Target, a Myb-like domain-containing protein from Pentapetalae: MTKVWFSTYPAIPQLRRKKLPWTREEEEKLKEGFQMYSSLNEKSIPWKNILDYGESVFQKGRTPMDLKDKWRNICKGSLKL

Starting antibody Fv: VH: QVQLVQSGAEVKKPGSSVKVSCKASGGSLILIRLSWVRQAPGQGLEWMGWILSLVRLKNYAQKFQGRVIITADESSNTAYMELNSLKSEDTAVYYCAKLFGDSLEFLSPDKHYDETIWGQGTMVTVSS VL: DIVLTQTPLSLPVSLGDQASISCRSSQSLLHSDGNNLFHWYLQKPGQSPKLLIYKVSNRASGVPDRFSGSGSGTDFTLKISRVEAEDLGVYFCSQQGKGSKITFGAGTKLELK

Predicted starting complex, target first:
């Protein structure tokens, strides 16, 4: 994985990024954003553009990697059904 | 190797509808994004839309929005393209295809994501 | 919407000739990761299209090295160094670039003089 968004630990909790639960609105916006872009190749999916597209809906602090991880989880969850 | 086999040729009257099927074998349809592409006689290729059935996403070309319905049936490993309100201009060969990069790579142990696969085509003739 | 303009639309050749086909995109196809999702297909009479070149310059499996692709952004070229009879047919450029929609060029018919 070529991009990881983590910081070093200081003594202050704010550098330990809180993992916020995904809302239904965020999940739908992620799917909508993905639908706007034309490839399933993960190296070609522009997660930053999708993040920017859904700026008004995605919770502050979401990163392109968070979107990628969530997309993978949505696909894996759907496969089990 | 995944293969796509389409339903047979159809002759239709203007104003009617057609539903073309596309059965996948040798792999699961839910792991690919399947496109429909048509080609009128002597003309170029025209993309109509795609479906990614695993996560229930679709997209249609603007030209066909409101007339085309693309669906998939996981249990039969078959996708469908329905085109409504047919006109003579809709006379064409209709293809289903997996285009480049349209596989869910991280879910497939036998990754064939760089390959493209086209059905044999279905001739639809619209005449009065 | 992204429009692909192919030139020429018809390319008469003799066997052994070098052939060159251009495709111009109305918008840059350069993706944020540096890739162009731009491809070339060959369709022979009575057959489905087949992938020839993917991502600008990569030959698909089984494609001879006399085929080469180049370009970036808006201008792309397919070259055939020595045309053989099996190369005759219609060549289409295609894009899967920015946006969810796919488009094709109008095609270039490679045919004998």
């Amino acid at each position: 994985m070529t991009k990881v968004w983590f910081s070093t630990y200081p003594a202050i909790p704010q550098l330990r990024r809180k993992k916020l639960p995904w809302t239904r609105e965020e999940e739908e916006k992620l799917k909508e954003g993905f639908q706007m872009y034309s490839s399933l190749n993960e190296k070609s999916i522009p997660w930053k553009n999708i993040l920017d597209y859904g700026e008004s809906v995605f919770q502050k602090g979401r990163t392109p990697m968070d979107l990628k991880d969530k997309w993978r989880n949505i696909c894996k969850g759907s496969l089990k059904l | 190797q995944v293969q796509l086999v389409q339903s047979g040729a159809e002759v239709k009257k203007p104003g009617s509808s057609v539903k073309v099927s596309c059965k996948a074998s040798g792999g699961s349809l839910i792991l690919i994004r399947l496109s429909w592409v048509r080609q009128a006689p002597g003309q170029g290729l025209e993309w109509m839309g795609w479906i990614l059935s695993l996560v229930r996403l679709k997209n249609y070309a603007q030209k066909f929005q409101g007339r085309v319905i693309i669906t998939a049936d996981e249990s039969s490993n078959t996708a469908y393209m329905e085109l409504n309100s047919l006109k003579s201009e809709d006379t064409a060969v209709y293809y289903c295809a997996k285009l480049f990069g349209d596989s869910l790579e991280f879910l497939s142990p036998d990754k064939h994501y760089d390959e493209t696969i086209w059905g044999q085509g279905t001739m639809v003739t619209v005449s009065s | 919407d992204i429009v692909l303009t192919q030139t020429p639309l018809s390319l008469p050749v003799s066997l052994g000739d070098q052939a060159s086909i251009s495709c111009r995109s109305s918008q840059s196809l350069l993706h944020s990761d540096g890739n162009n999702l731009f491809h070339w297909y060959l369709q022979k009479p009575g057959q489905s299209p087949k992938l020839l070149i993917y991502k600008v310059s990569n030959r698909a499996s089984g494609v001879p090295d006399r085929f080469s692709g180049s370009g970036s952004g808006t201008d792309f070229t397919l070259k055939i160094s020595r045309v053989e009879a099996e190369d005759l047919g219609v060549y289409f450029c295609s894009q899967q670039g920015k946006g969810s929609k796919i488009t094709f060029g109008a095609g270039t018919k490679l045919e004998l003089k």

The site comprised helical stretches of the target around Phe34 and Cys75, and a loop from Ser38 to Ile45 that included Leu40. Numbering is sequential along each chain; antibody residues are marked heavy or light, and unmarked residues are the target's. Every structure and effect on binding reported here came from computation, not experiment.

The first mutant was heavy Leu104Phe, at a CDR-H3 leucine that rested on Leu40. It lowered predicted affinity. The ring reached Cys75 as well as Leu40, but heavy Leu52 lost Trp71 and heavy Phe106 lost Lys76, suggesting that the extra bulk disturbed neighbouring packing.

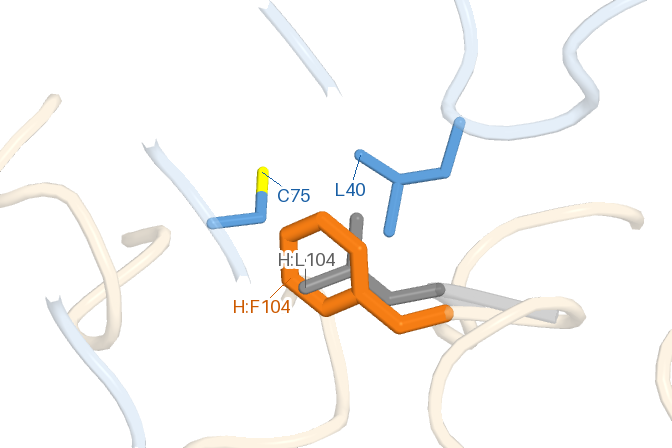
Heavy Leu104Phe, with the old side chain gray, the new one orange, and target Leu40 and Cys75 blue. Throughout, dashed lines are the polar contacts of just the one model drawn; only those that persist from model to model count as bonds in the text.

Heavy Phe106Met + light His31Asn replaced a ring lying against Arg72, Cys75 and Lys76, and a histidine that touched Pro46 and hydrogen-bonded to the Ser44 backbone. Against the working design, still the starting sequence, the mutant was at a predicted disadvantage. Methionine met Trp71 and Arg72, while asparagine bonded to Glu42. Leaving either Cys75 and Lys76 or Ser44 and Pro46 could have caused the drop.

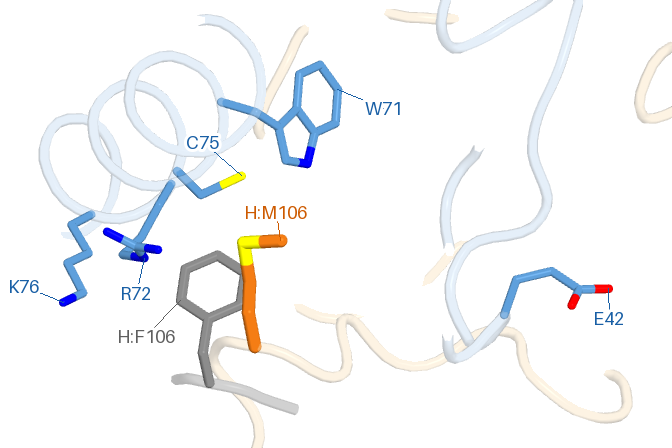
Heavy Phe106Met with target Glu42, Trp71, Arg72, Cys75 and Lys76.

In heavy Ser103Arg + light Ser100Asn, the heavy serine had only grazed Leu40; the light serine had bonded to the Gln35 and Met36 backbones and touched Tyr37. The modelled complex bound less tightly than the working design. Arginine added nothing, and asparagine kept the Gln35 bond but traded Met36 and Tyr37 for Ser38. Heavy Leu52 also left Phe34 and Trp71, which probably contributed.

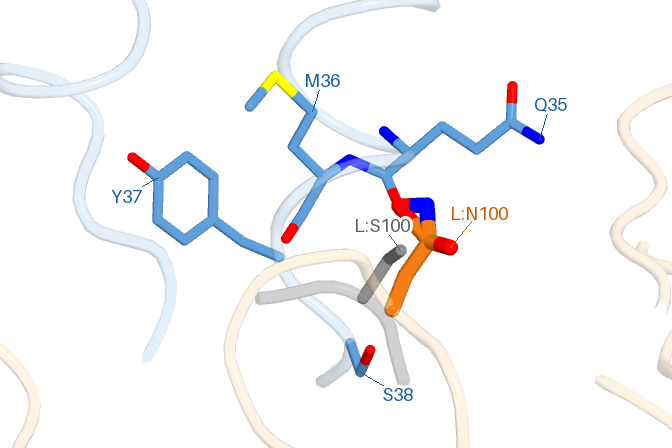
Light Ser100Asn with target Gln35, Met36, Tyr37 and Ser38.

Light Gln96Val + light Gly97Ser changed CDR-L3 residues whose backbones bonded to Ser38. Predicted affinity stayed about the same, and the pair was not kept. Those bonds disappeared, perhaps offset by light Lys98 meeting Met36 and heavy Leu54 bonding to Ser78.

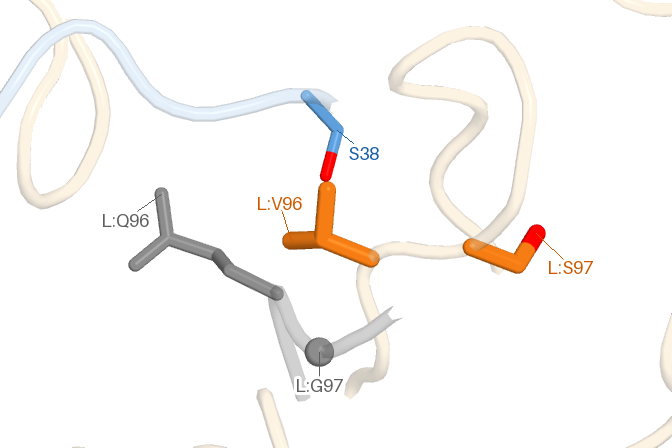
Light Gln96Val + light Gly97Ser with target Ser38.

Heavy Leu31Asn + light Gly99Ala altered residues that brushed Leu79 and the Met36 to Ser38 stretch, respectively. The computed advantage went to the working design. Asparagine stayed marginal, and alanine gained packing and a backbone bond with Met36. Heavy Leu52 lost Trp71 and light Ser100 lost Tyr37, but so they had in the preceding tie, leaving the decline unexplained.

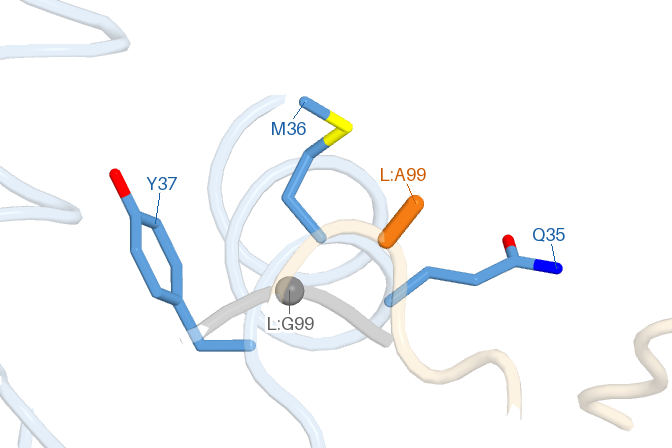
Light Gly99Ala with target Gln35, Met36 and Tyr37.

Heavy Phe100Pro + light Ser100Ala replaced a phenylalanine with no stable target contact and the serine beside Gln35, Met36 and Tyr37. This complex was predicted to bind more tightly, and the mutant became the working design. Alanine lost the Gln35 bond but kept the rest, and proline made no lasting contact. The contacts did not explain the gain; proline may have restrained CDR-H3, but neither mutation was tested alone.

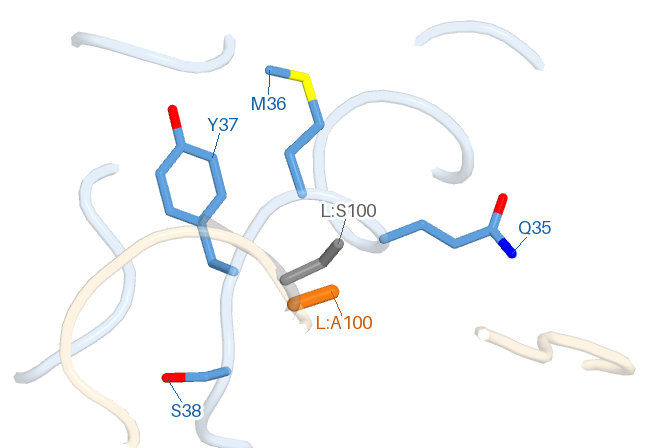
Light Ser100Ala with target Gln35, Met36, Tyr37 and Ser38.

Next came heavy Arg33Phe + heavy Glu105Ser. The CDR-H1 arginine had bonded to the Tyr37 and Ser38 backbones and lain along Ser38 to Leu40, while the glutamate skirted Asn41 and Glu42. The pair raised predicted affinity and was carried forward. In a shifted pose, phenylalanine packed against Phe34 and Leu40, heavy Leu31 reached Leu79, and heavy Asp102 bonded to the Leu40 and Glu42 backbones, although heavy Leu52 and heavy Leu104 left Leu40. Covering hydrophobic side chains with a ring may have helped, as may removing a negative charge near Glu42.

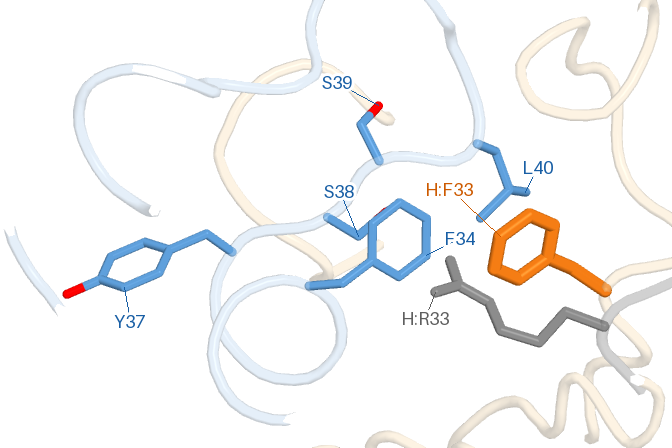
Heavy Arg33Phe with target Phe34 and Tyr37 to Leu40.

Heavy Leu99Arg + light Leu37Tyr replaced one leucine at the edge of Leu40 and another resting on Asn41. The predicted comparison favoured the working design by a wide margin. No reliable pose emerged, so new contacts could not be read. A charge forced near hydrophobic Leu40 was one possible cause.

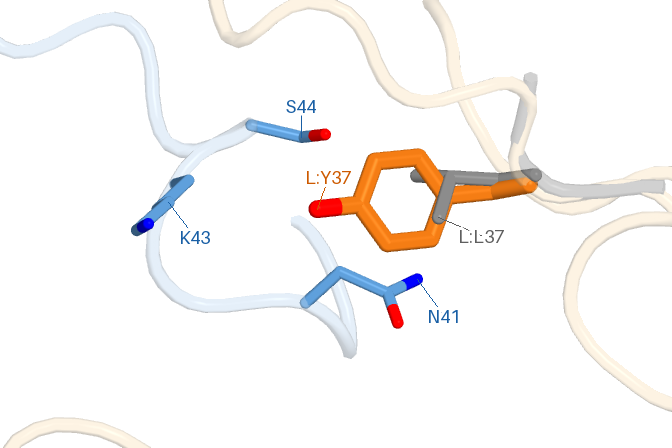
Light Leu37Tyr laid onto the earlier pose, with target Asn41, Lys43 and Ser44.

Heavy Ser103Asn + light Leu37Tyr paired the same light mutation with a change at a serine that now bonded to the Ser39 and Leu40 backbones and touched Asn41 and Glu42. The modelled complex bound about as tightly as the working design, which was retained. Asparagine still bonded to the loop, and tyrosine touched Asn41 and Ser44. This tolerance of tyrosine pointed to heavy Leu99Arg as the likelier cause of the previous loss.

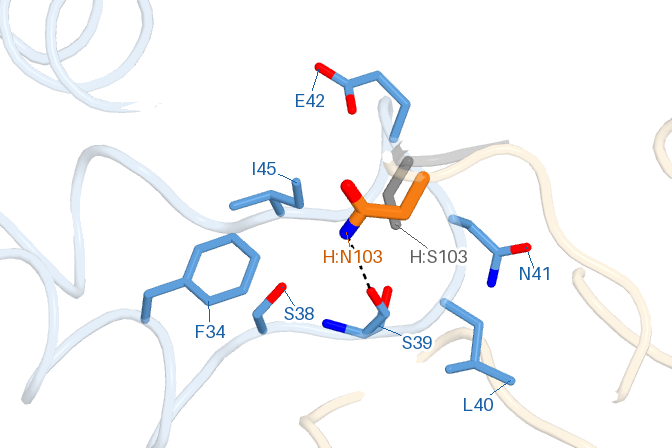
Heavy Ser103Asn with target Phe34, Ser38 to Glu42, and Ile45.

Heavy Phe33Asn + heavy Gly101Tyr removed the ring on Phe34 and Leu40 and enlarged a glycine lying just off Leu40 and Asn41. Predicted affinity fell sharply, and the antibody could not be placed with confidence. Lost hydrophobic cover and crowding at the loop were both plausible reasons.

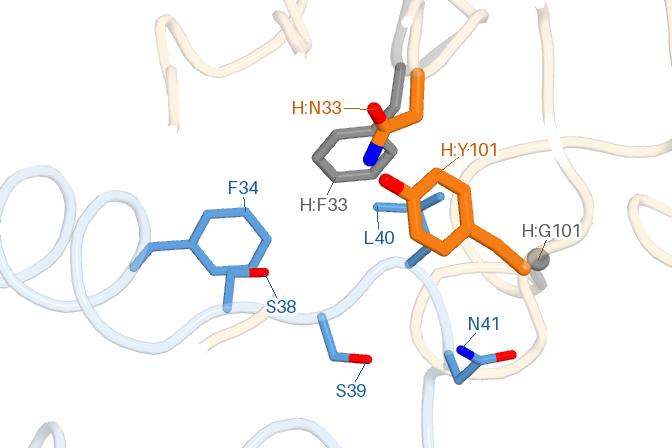
Heavy Phe33Asn + heavy Gly101Tyr laid onto the earlier pose, with target Phe34 and Ser38 to Asn41.

Heavy Asp114Tyr changed a CDR-H3 aspartate with no consistent target contact. The working design held a large predicted advantage. Tyrosine only skimmed Asn41 and Lys43, but the pose moved: heavy Leu31 left Leu79, heavy Asn59 lost its Gln35 bond, and heavy Asp102 lost its Leu40 bond. The aspartate may have supported the shape of CDR-H3.

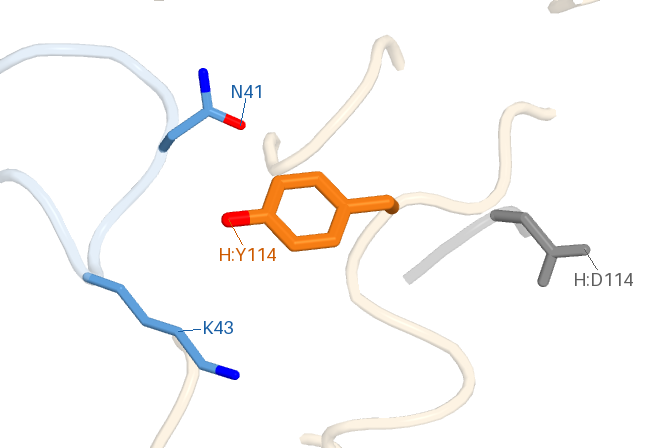
Heavy Asp114Tyr with target Asn41 and Lys43.

Heavy Lys58Thr + light Ala100Thr altered residues whose backbones bonded to Gln35 and Ser38, respectively. The complex was expected to bind about as tightly as the working design, and neither mutation was kept. The Gln35 bond survived, as a main-chain interaction can. The light threonine exchanged the Ser38 bond for packing on Tyr37, possibly an even trade.

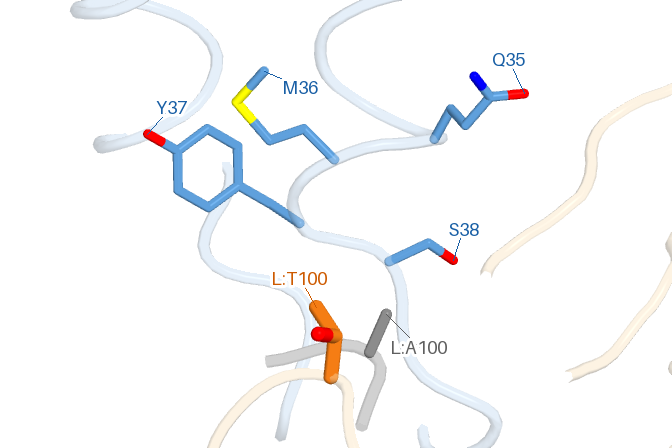
Light Ala100Thr with target Gln35, Met36, Tyr37 and Ser38.

Light Gln96Val was then made alone, at a glutamine now only loosely touching Ser39, Leu40 and Asn41. It raised predicted affinity and entered the working design. Valine packed against Leu40, light Asp33 bonded to Ser44, and light Lys98 met Tyr37, though heavy Tyr113 lost its Asn41 bond. A compact nonpolar side chain probably suited Leu40. In the earlier tie, this valine had come with light Gly97Ser, before the pose shifted, and had not packed there.

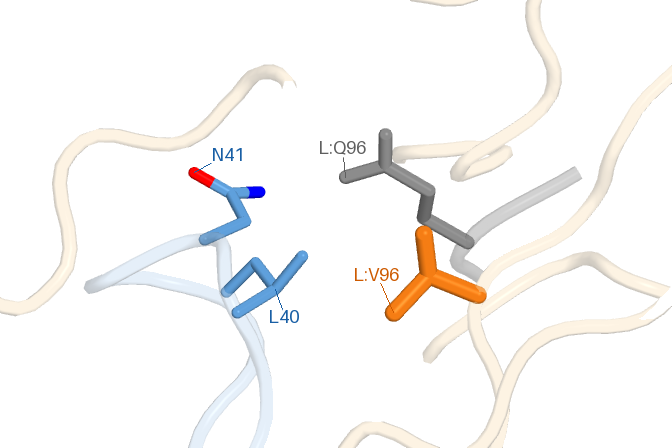
Light Gln96Val with target Leu40 and Asn41.

Heavy Leu54Pro + heavy Leu107Thr replaced leucines on the same target helix, the first against Cys75, Ser78 and Leu79, the second against Cys75 and Lys76. The computed advantage lay heavily with the working design. The mutant had no trustworthy pose. Both mutations reduced hydrophobic bulk, and proline may also have distorted CDR-H2.

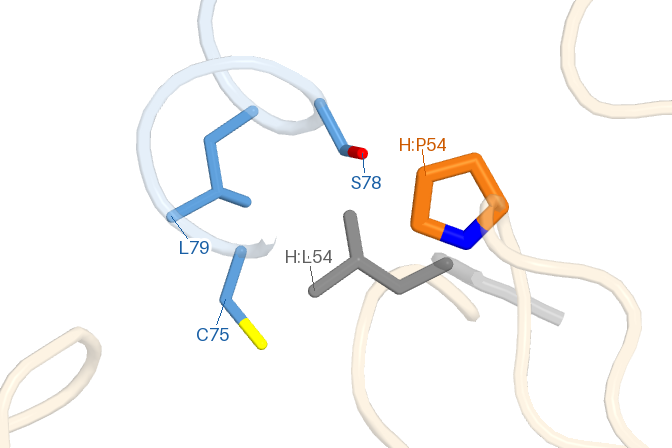
Heavy Leu54Pro with target Cys75, Ser78 and Leu79.

Heavy Phe106Asp + light Gly99Leu changed the ring on Arg72, Cys75 and Lys76 and a glycine whose backbone now bonded to Met36 and Ser38. The complex was predicted to bind far less tightly than the working design, and its geometry was uncertain. Aspartate probably could not replace the ring's packing despite the basic residues nearby, and leucine may have crowded the close backbone approach.

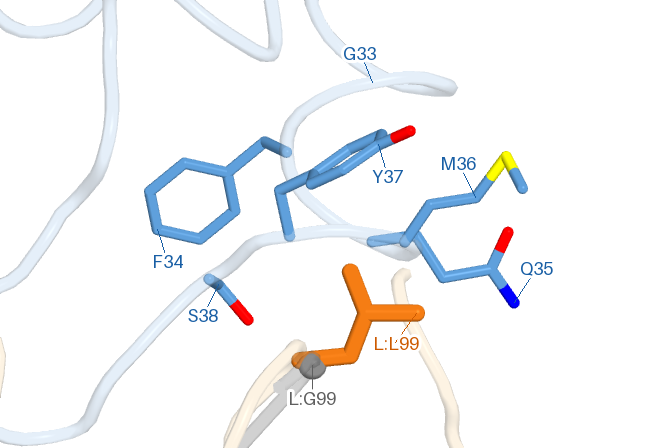
Light Gly99Leu laid onto the earlier pose, with target Gly33 to Ser38.

Heavy Phe106Leu changed only that ring on Arg72, Cys75 and Lys76. It greatly lowered predicted affinity. The pose shifted, and leucine touched Glu42 and Arg72 but neither Cys75 nor Lys76. Methionine had lost the same residues, suggesting that the position needed the ring's size and shape as well as hydrophobicity.

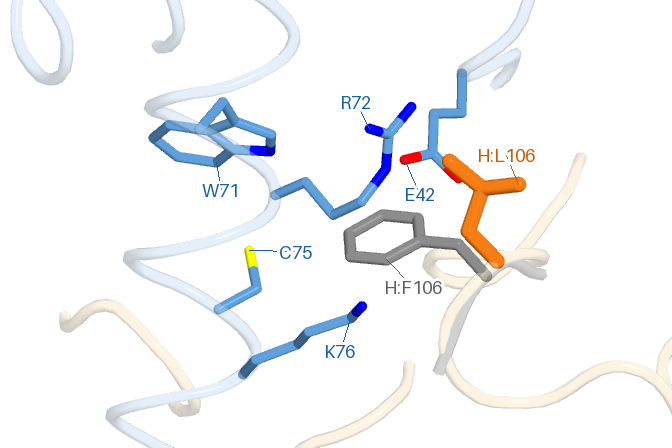
Heavy Phe106Leu with target Glu42, Trp71, Arg72, Cys75 and Lys76.

The best design carried heavy Arg33Phe + heavy Phe100Pro + heavy Glu105Ser + light Gln96Val + light Ser100Ala. It was predicted to bind far better than the start, with a confidently modelled interface.

Final sequence: VH: QVQLVQSGAEVKKPGSSVKVSCKASGGSLILIFLSWVRQAPGQGLEWMGWILSLVRLKNYAQKFQGRVIITADESSNTAYMELNSLKSEDTAVYYCAKLPGDSLSFLSPDKHYDETIWGQGTMVTVSS VL: DIVLTQTPLSLPVSLGDQASISCRSSQSLLHSDGNNLFHWYLQKPGQSPKLLIYKVSNRASGVPDRFSGSGSGTDFTLKISRVEAEDLGVYFCSQVGKGAKITFGAGTKLELK

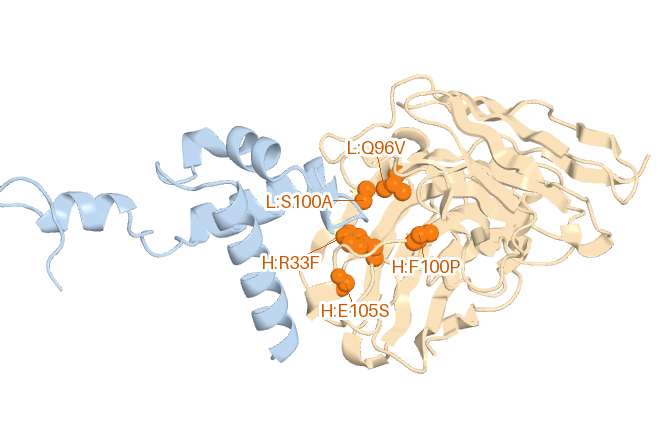
The final complex, with the target pale blue, the antibody pale orange and the changed side chains as orange spheres.

Overall, the predictions favoured nonpolar cover in two places. Around Phe34 and Leu40, this came from aromatic heavy Phe33 and compact light Val96. From Trp71 to Leu79, it came from heavy Phe106 and the aliphatic heavy residues Leu31, Leu54, Val55, Leu57 and Leu107. Among these, light Val96 and heavy Phe106 had the cleanest evidence, each isolated by a single mutation.

Along the target loop and the helix end before it, the models favoured small or polar residues able to hydrogen-bond to backbone: light Gly99 and light Ala100 around Met36 and Ser38, heavy Asp102 and heavy Ser103 from Ser39 to Glu42, and light Asp33 at Ser44. They disfavoured losing the ring of heavy Phe106, enlarging heavy Leu104, and replacing heavy Asp114 with tyrosine, despite its lack of steady contact. On the weaker evidence of paired mutations, they also argued against adding charge or bulk beside Leu40 and trimming the leucines on the Cys75 helix.